# Fitting a nanobody to HndB

The surface this nanobody covers on HndB, a subunit of a bacterial NADP-reducing hydrogenase, spans two helical stretches and neighboring strands and loops. It mixes charged and polar side chains with hydrophobic ones.

Target sequence: MPTVKSLDDLRKIKEQAMQKREIKTASGQAQVTVAMGTCGIAAGARETMKAVLETIEADQLQGIVVTQTGCIGLCEWEPIVQVTIGDQPKVTYGKVTPERAQQILKEHVVGGQVVKNLVVPA

Starting nanobody: QLQLVESGGGLVQAGGSLRLSCTASGSDYNLGWFRQGPGKEREFVAVIYLRSGSTYYVDSVKGRFTISRDNAKNTLYLQMNSLKSEDTAVYYCAAKDVNKVGFSYWGKGTRVTVSS

The two are predicted to dock like this:
Amino acid sequence: MPTVKSLDDLRKIKEQAMQKREIKTASGQAQVTVAMGTCGIAAGARETMKAVLETIEADQLQGIVVTQTGCIGLCEWEPIVQVTIGDQPKVTYGKVTPERAQQILKEHVVGGQVVKNLVVPA
Amino acid sequence: QLQLVESGGGLVQAGGSLRLSCTASGSDYNLGWFRQGPGKEREFVAVIYLRSGSTYYVDSVKGRFTISRDNAKNTLYLQMNSLKSEDTAVYYCAAKDVNKVGFSYWGKGTRVTVSS
């Protein structure tokens, strides 16, 4: 698997993943957002983003748009990953390690099952 | 036309084993198993990815269930070992287009009952 060594490398990987995404807003589209504000990065959000991108590439997952956002005000729950599938409500996950990012992609994004124990309390 | 036909369900004692089968014509699908227990929502169990051949299982079945695919026979399998009463459900074979996110095609299901 490729190793992300710098912020510039992460940006290039993100841009490549977004360019691969020519799929339009069909009902089967998913958006995966990683919070990349200062709190998130300090808590490991770069590693979490790397795991998201690597999981998508390793299993050639389609229909997924990966984005980033700044701080969303939940610093104690960082790293945060948000998932939206089609018209379903956005689900916010907290304390998302690289392993948990893979779990979220496989179970929620592919399998349609929210990973309830990782959801930030609303 | 994609057709999904499950078989192999039945009654089994806790600790026992069953193997489910699903005939799934077509080569452009990721295949998976879902289940719906009494009074519960349908839940994801396992998937096998067409392109990578990799598998993924929910934690509650990991180590006990094995998903596999025989491409020559167009058949998906779910080997279920060390069955628990909590595994009682109608099991559904499902297919997703490799170019889409979600599962769009569903079999009619096969019932598995695990007696304690």

All structures and outcomes here are computed predictions, and none comes from an experiment. Numbering runs sequentially along each chain, without an antibody scheme.

On the target, Asp59 lies in one helical stretch, followed by a loop from Gln60 to Gly63. The other includes Lys106, Glu107, Val109, Val110 and Gly111. Every replacement is in the binder, and each design is built from and compared with the best design so far, initially the starting nanobody.

## Tyr49→Glu/Phe103→Ile

Problem: Tyr49 rests against target Asp59, Leu61, Lys106 and Val110, and Phe103 also meets Val110. What happens with glutamate and isoleucine in their places?

Solution: The design ranks far worse, with no reliable binding pose. Losing two rings and putting a negative charge near target Asp59 could both hurt, but their effects cannot be separated.

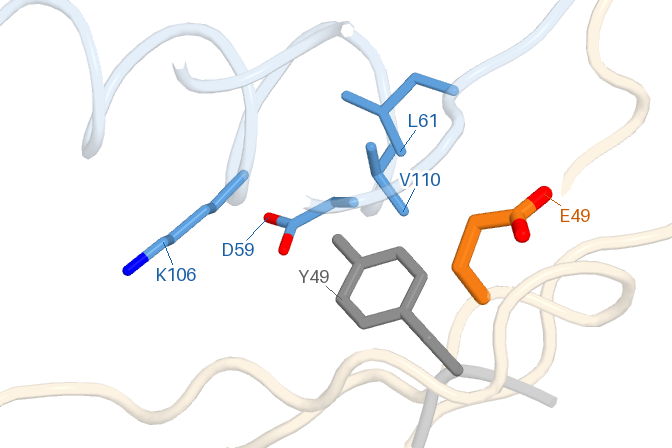
Tyr49→Glu beside target Asp59, Leu61, Lys106 and Val110, with the old side chain gray, the new one orange and target residues blue. Dashes in these pictures mark polar contacts in a single prediction; the text goes by what most predictions agree on, which may be fewer bonds.

## Val101→Ser

Problem: Val101 nestles among target Gly28, Gln29, Ala30, Gly63 and Val109. How does serine compare?

Solution: This is expected to be a weaker binder, and its placement is uncertain. A small polar side chain probably fills this partly hydrophobic site less well.

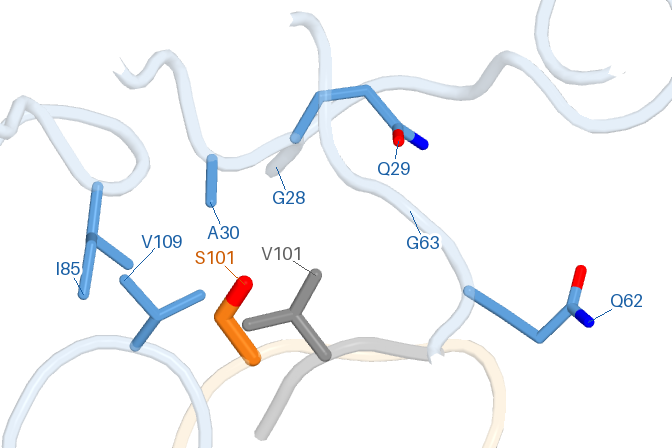
Val101→Ser among target Gly28, Gln29, Ala30, Gly63 and Val109.

## Ser52→Thr

Problem: Ser52 forms a hydrogen bond with target Asp59. What does threonine's extra methyl group do?

Solution: The design ranks better, and Thr52 is carried forward. It only grazes target Ala58 and Asp59, without the hydrogen bond, so the contacts do not explain the gain.

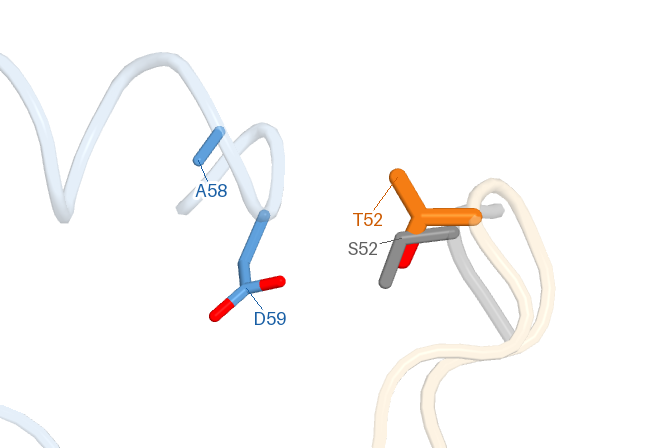
Ser52→Thr beside target Ala58 and Asp59.

## Tyr56→Glu/Gly102→Ala

Problem: Tyr56 lies against target Lys106 and Glu107 and hydrogen-bonds to the latter, while Gly102 brushes target Val110. How do glutamate and alanine fare?

Solution: They rank far worse, leaving no dependable model of the complex. Glutamate removes the ring and may repel target Glu107, though the alanine could contribute too.

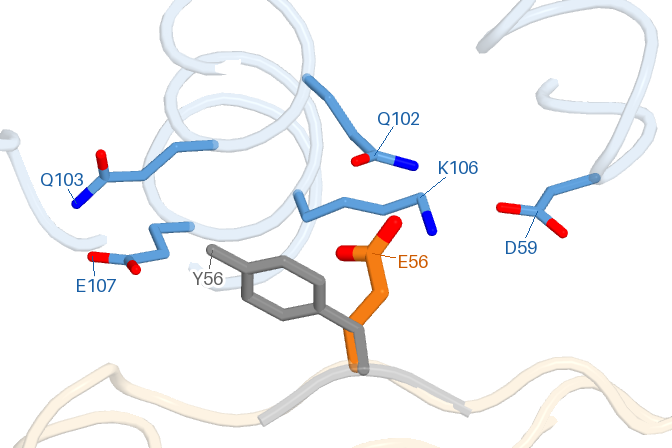
Tyr56→Glu, overlaid on the earlier pose, near target Lys106 and Glu107.

## Tyr49→Val/Tyr56→Leu

Problem: Tyr49 now contacts target Asp59, Leu61 and Lys106, and Tyr56 contacts Lys106 and Glu107. What follows when both become aliphatic?

Solution: A much weaker binder is expected, and no convincing pose emerges. Hydrophobic character alone seems unable to replace the reach and flat shape of one or both rings.

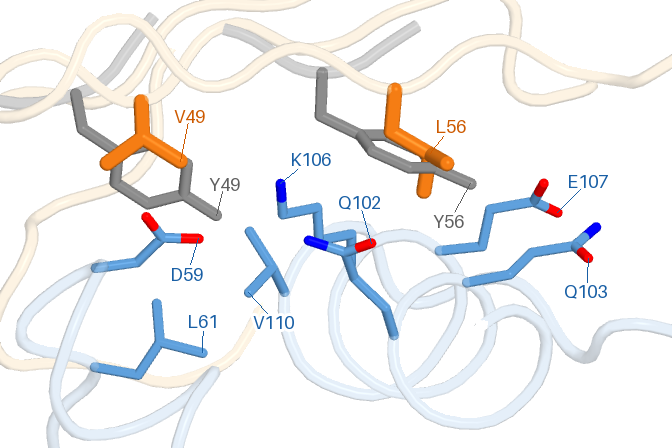
Tyr49→Val/Tyr56→Leu with target Asp59, Leu61, Lys106, Glu107 and Val110.

## Ser54→Pro

Problem: Ser54 hydrogen-bonds to target Asp59. What is the effect of proline here?

Solution: The design ranks far worse and cannot be placed reliably. Proline restricts the backbone and lacks an amide hydrogen, which may distort this binder loop.

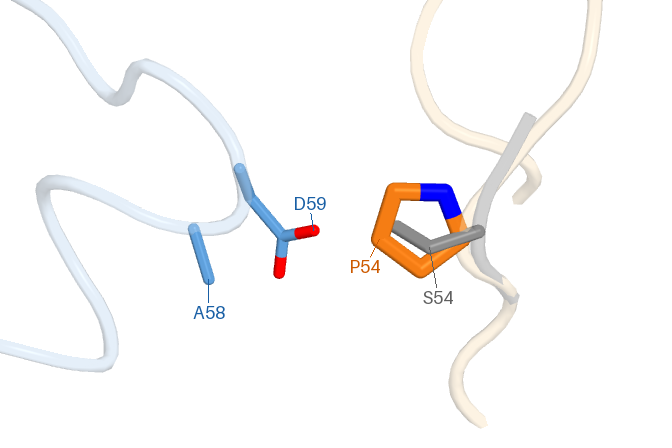
Ser54→Pro, overlaid on the earlier pose, near target Ala58 and Asp59.

## Val101→His/Phe103→Trp

Problem: Val101 touches target Gln29, Ala30, Gly63 and Val109, and Phe103 leans on Val110. How does enlarging both side chains turn out?

Solution: The pair ranks far worse, with the binding geometry unresolved. Crowding is a plausible cause, although either replacement could be responsible.

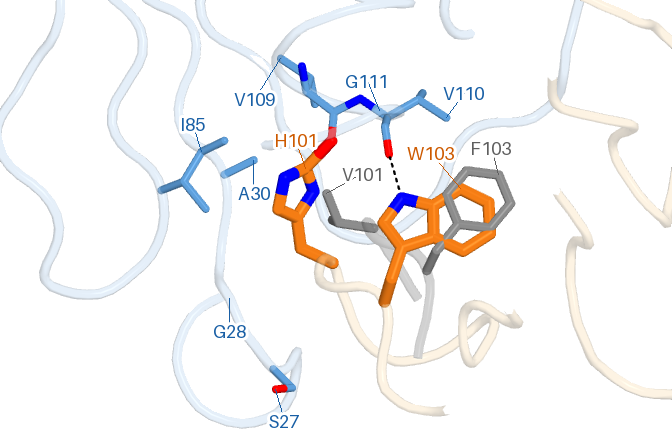
Val101→His/Phe103→Trp near target Ala30, Ile85, Val109 and Val110.

## Val101→Ser, with Thr52 present

Problem: In the Thr52 design, Val101 sits against target Gln29, Ala30, Gly63 and Val109. What does serine do in this background?

Solution: This time the design is expected to be a much weaker binder, again without a trustworthy pose. Both results suggest that the site favors valine's compact hydrophobic branch.

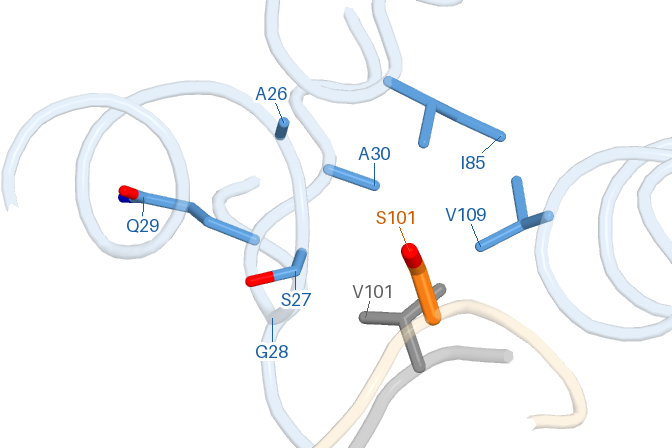
Val101→Ser, overlaid on the earlier pose, near target Gln29, Ala30 and Val109.

## Thr52→Glu

Problem: Thr52 lightly touches target Ala58 and Asp59. How does a longer, acidic side chain rank?

Solution: It ranks far worse, and its contacts cannot be assigned with confidence. Repulsion from target Asp59 is a likely reason.

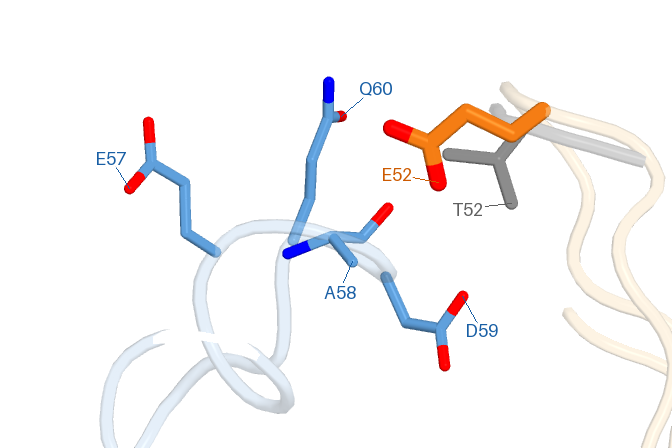
Thr52→Glu, overlaid on the earlier pose, near target Glu57, Ala58, Asp59 and Gln60.

## Thr52→Ile/Ser54→Lys

Problem: Thr52 skims target Ala58 and Asp59, and Ser54 hydrogen-bonds to that aspartate. What comes of introducing isoleucine and lysine?

Solution: The expected result is a much weaker binder with no settled pose. Lysine could in principle pair with aspartate, but its bulk or the loss of the Thr52 hydroxyl may outweigh any attraction.

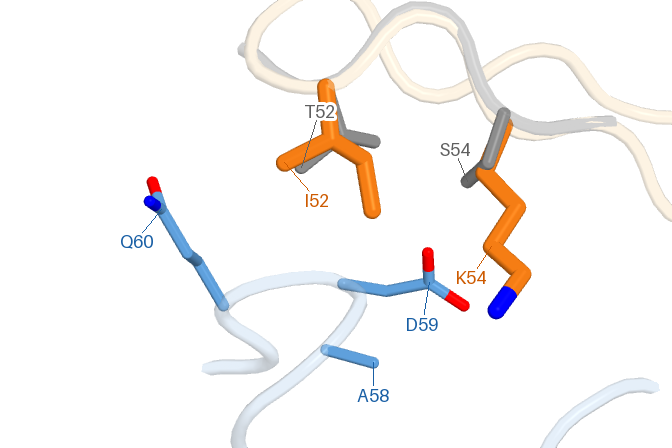
Thr52→Ile/Ser54→Lys, overlaid on the earlier pose, near target Ala58, Asp59 and Gln60.

## Asn99→His

Problem: Asn99 makes glancing contact with Gln62 in a target loop. How does histidine compare?

Solution: The design ranks about the same, and Asn99 stays. Histidine meets target Gln62 just as lightly, suggesting that this position contributes little.

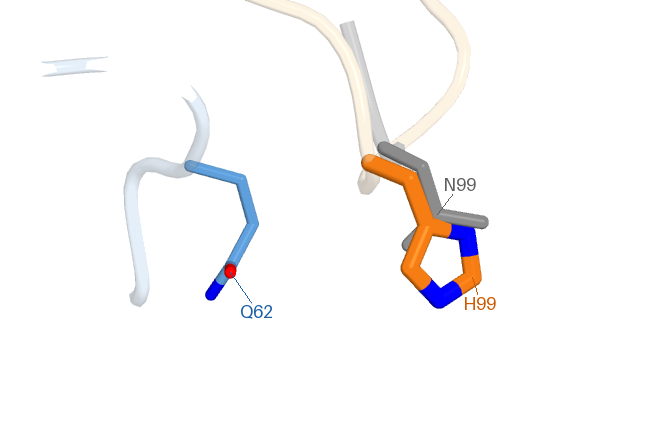
Asn99→His beside target Gln62.

## Arg51→Gly

Problem: Arg51 lies along target Gln60. What happens when its side chain is removed?

Solution: The design ranks worse. Glycine hardly reaches Gln60, although binder Tyr49 gains contact with target Val110. Lost packing or a more flexible backbone may account for the decline.

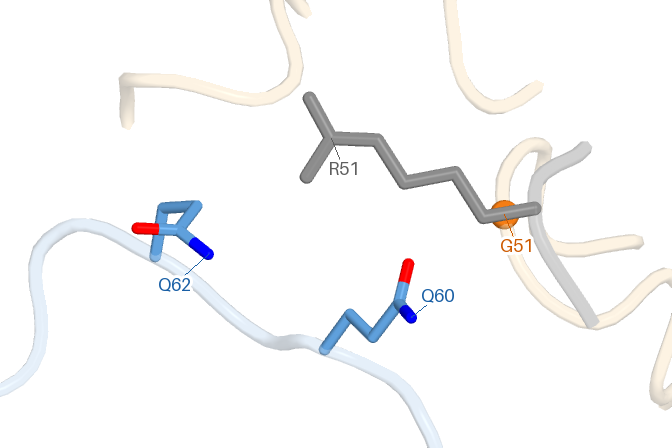
Arg51→Gly near target Gln60 and Gln62.

## Tyr56→Asn

Problem: Tyr56 covers target Lys106 and Glu107, with a hydrogen bond to Glu107. How does asparagine, another hydrogen-bond donor, perform?

Solution: It is expected to give a much weaker binder, with no credible pose. This single replacement shows that Tyr56 matters to the prediction, probably because its ring both packs against the helix and holds a donor within reach of the glutamate.

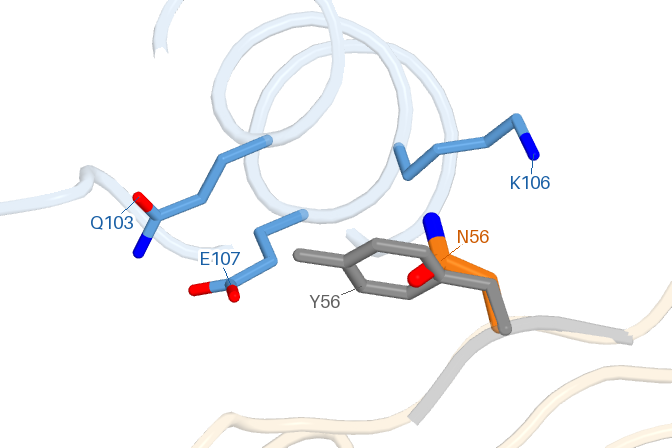
Tyr56→Asn, overlaid on the earlier pose, near target Gln103, Lys106 and Glu107.

## Gly102→Phe

Problem: Gly102 has only marginal contact with target Val110. What does adding an aromatic ring do?

Solution: The design ranks worse. Phe102 reaches target Gly28 and Ile85, but binder Val58 loses its contact with target Glu107. The ring may shift the binder, gaining local packing at the expense of overall fit.

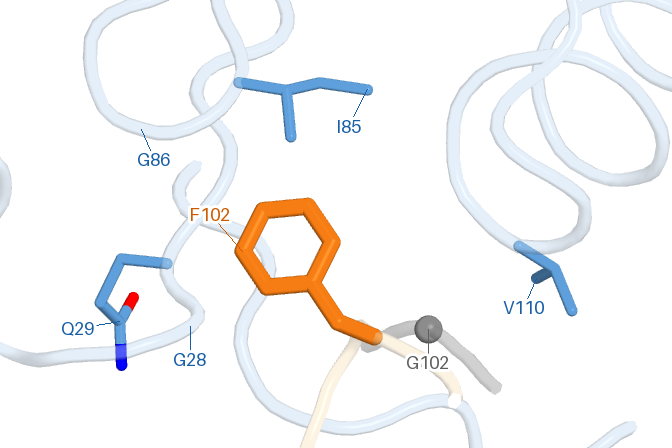
Gly102→Phe near target Gly28, Ile85 and Val110.

## Ser54→Tyr

Problem: Ser54 shares a hydrogen bond with target Asp59. How does tyrosine, which also carries a hydroxyl, fare?

Solution: It ranks far worse, and the binder's position becomes uncertain. The ring is probably too large for this spot beside the target helix.

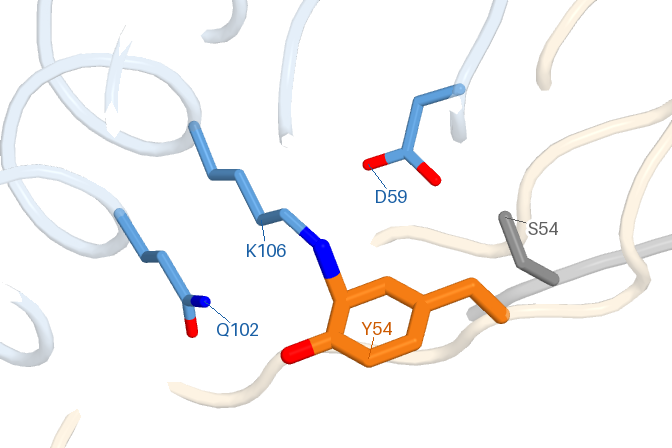
Ser54→Tyr near target Asp59, Gln102 and Lys106.

## Tyr49→Phe

Problem: Tyr49 bridges target Asp59, Leu61 and Lys106. What follows from removing only its hydroxyl?

Solution: The design is expected to be a much stronger binder, and Phe49 joins Thr52 in the best design so far. The ring keeps the same partners, while binder Thr52 gains a hydrogen bond to target Asp59. The tyrosine hydroxyl may be costly to bury, and removing it may let the neighboring loop settle.

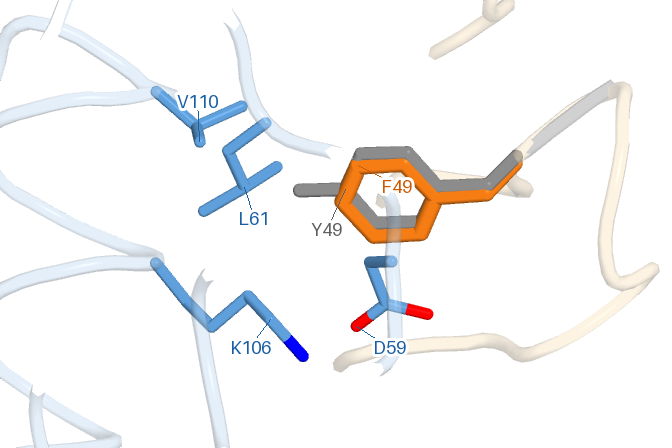
Tyr49→Phe among target Asp59, Leu61, Lys106 and Val110.

## Ser54→Gly/Lys96→Ala

Problem: Ser54 hydrogen-bonds to target Asp59, and Lys96 rests on target Val110. What is the result of trimming both?

Solution: The design ranks better, and both replacements are kept. Gly54 only brushes Asp59, and Ala96 has no consistent target contact. Meanwhile, binder Phe49 gains packing against target Val110, and Thr52 against target Asp59 and Gln60. Smaller residues may allow a closer fit, but neither replacement can be credited alone.

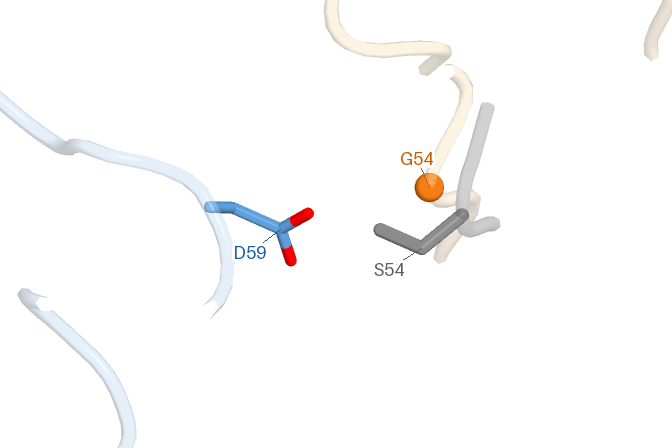
Ser54→Gly beside target Asp59.

## Phe49→Leu/Arg51→Lys

Problem: Phe49 contacts target Asp59, Leu61, Lys106 and Val110, and Arg51 contacts Gln60. How do replacements that preserve hydrophobicity and charge compare?

Solution: They rank far worse. Leu49 keeps only target Asp59 and Leu61, and Lys51 just grazes Gln60 and Gln62. Binder Tyr56 leaves target Glu107 to contact Val110 and Asp59, hydrogen-bonding to the aspartate as Thr52 loses its own bond there. The rearrangement suggests that leucine cannot span both helices, though lysine may share the blame.

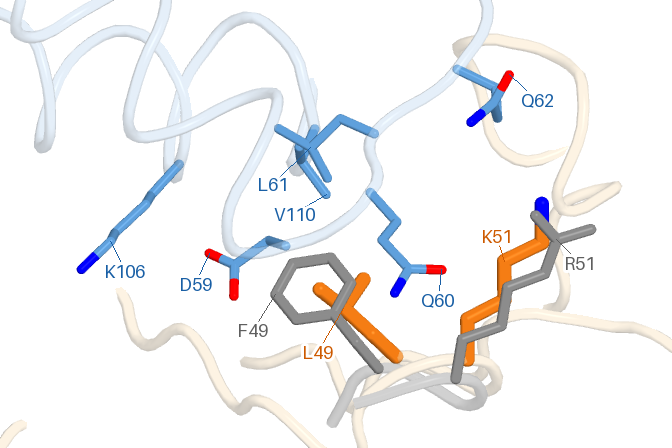
Phe49→Leu/Arg51→Lys with target Asp59, Gln60, Leu61, Gln62, Lys106 and Val110.

## Arg51→Thr/Tyr56→Asp

Problem: Arg51 meets target Gln60, while Tyr56 lies over target Lys106 and Glu107 and hydrogen-bonds to the glutamate. What do threonine and aspartate bring?

Solution: A much weaker binder is expected, without a well-defined pose. Aspartate probably sacrifices packing and repels target Glu107, and shortening Arg51 may add to the cost.

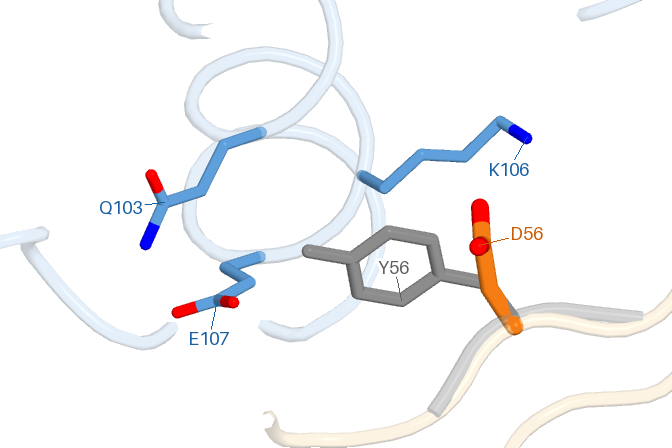
Tyr56→Asp, overlaid on the earlier pose, near target Gln103, Lys106 and Glu107.

## What HndB wants from a binder

The best design overall carries Tyr49→Phe/Ser52→Thr/Ser54→Gly/Lys96→Ala. It ranks far better than the start and has a confidently predicted interface.

Final nanobody: QLQLVESGGGLVQAGGSLRLSCTASGSDYNLGWFRQGPGKEREFVAVIFLRTGGTYYVDSVKGRFTISRDNAKNTLYLQMNSLKSEDTAVYYCAAADVNKVGFSYWGKGTRVTVSS

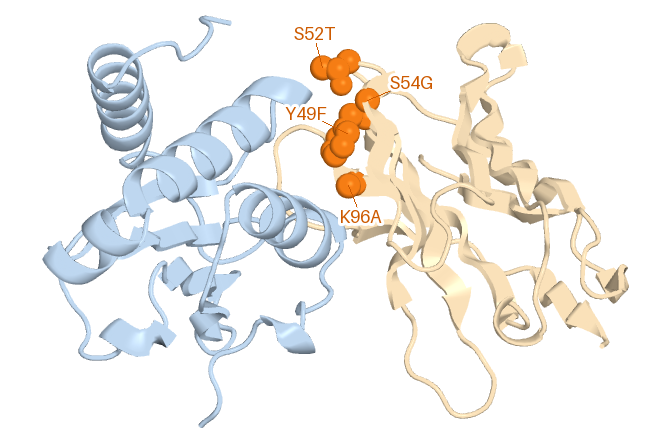
The final complex, with the target pale blue, the binder pale orange and side chains that differ from the start shown as orange spheres.

The predictions favor two aromatic anchors on the binder. Phenylalanine at 49 spans target Asp59, Leu61, Lys106 and Val110, and does better than tyrosine. Tyrosine at 56 covers target Lys106 and Glu107 and hydrogen-bonds to the glutamate.

Around target Asp59 and Gln60, they favor a long arginine at binder position 51, threonine at 52 and a small residue at 54. The benefit of Gly54 is seen only together with Ala96. At 101, compact, hydrophobic valine suits the site beside target Ala30 and Val109.

Binder Phe34, Phe44, Val47, Val58 and Phe103 complete the packing along the target's Glu107 to Gly111 stretch, and Phe44 adds a backbone hydrogen bond to target Gln113. None is replaced on its own, so their individual importance is unknown.

The predictions disfavor acidic residues facing target Asp59 or Glu107, nonaromatic replacements of the anchors, proline or bulk at binder position 54, serine at 101 and a large ring at 102.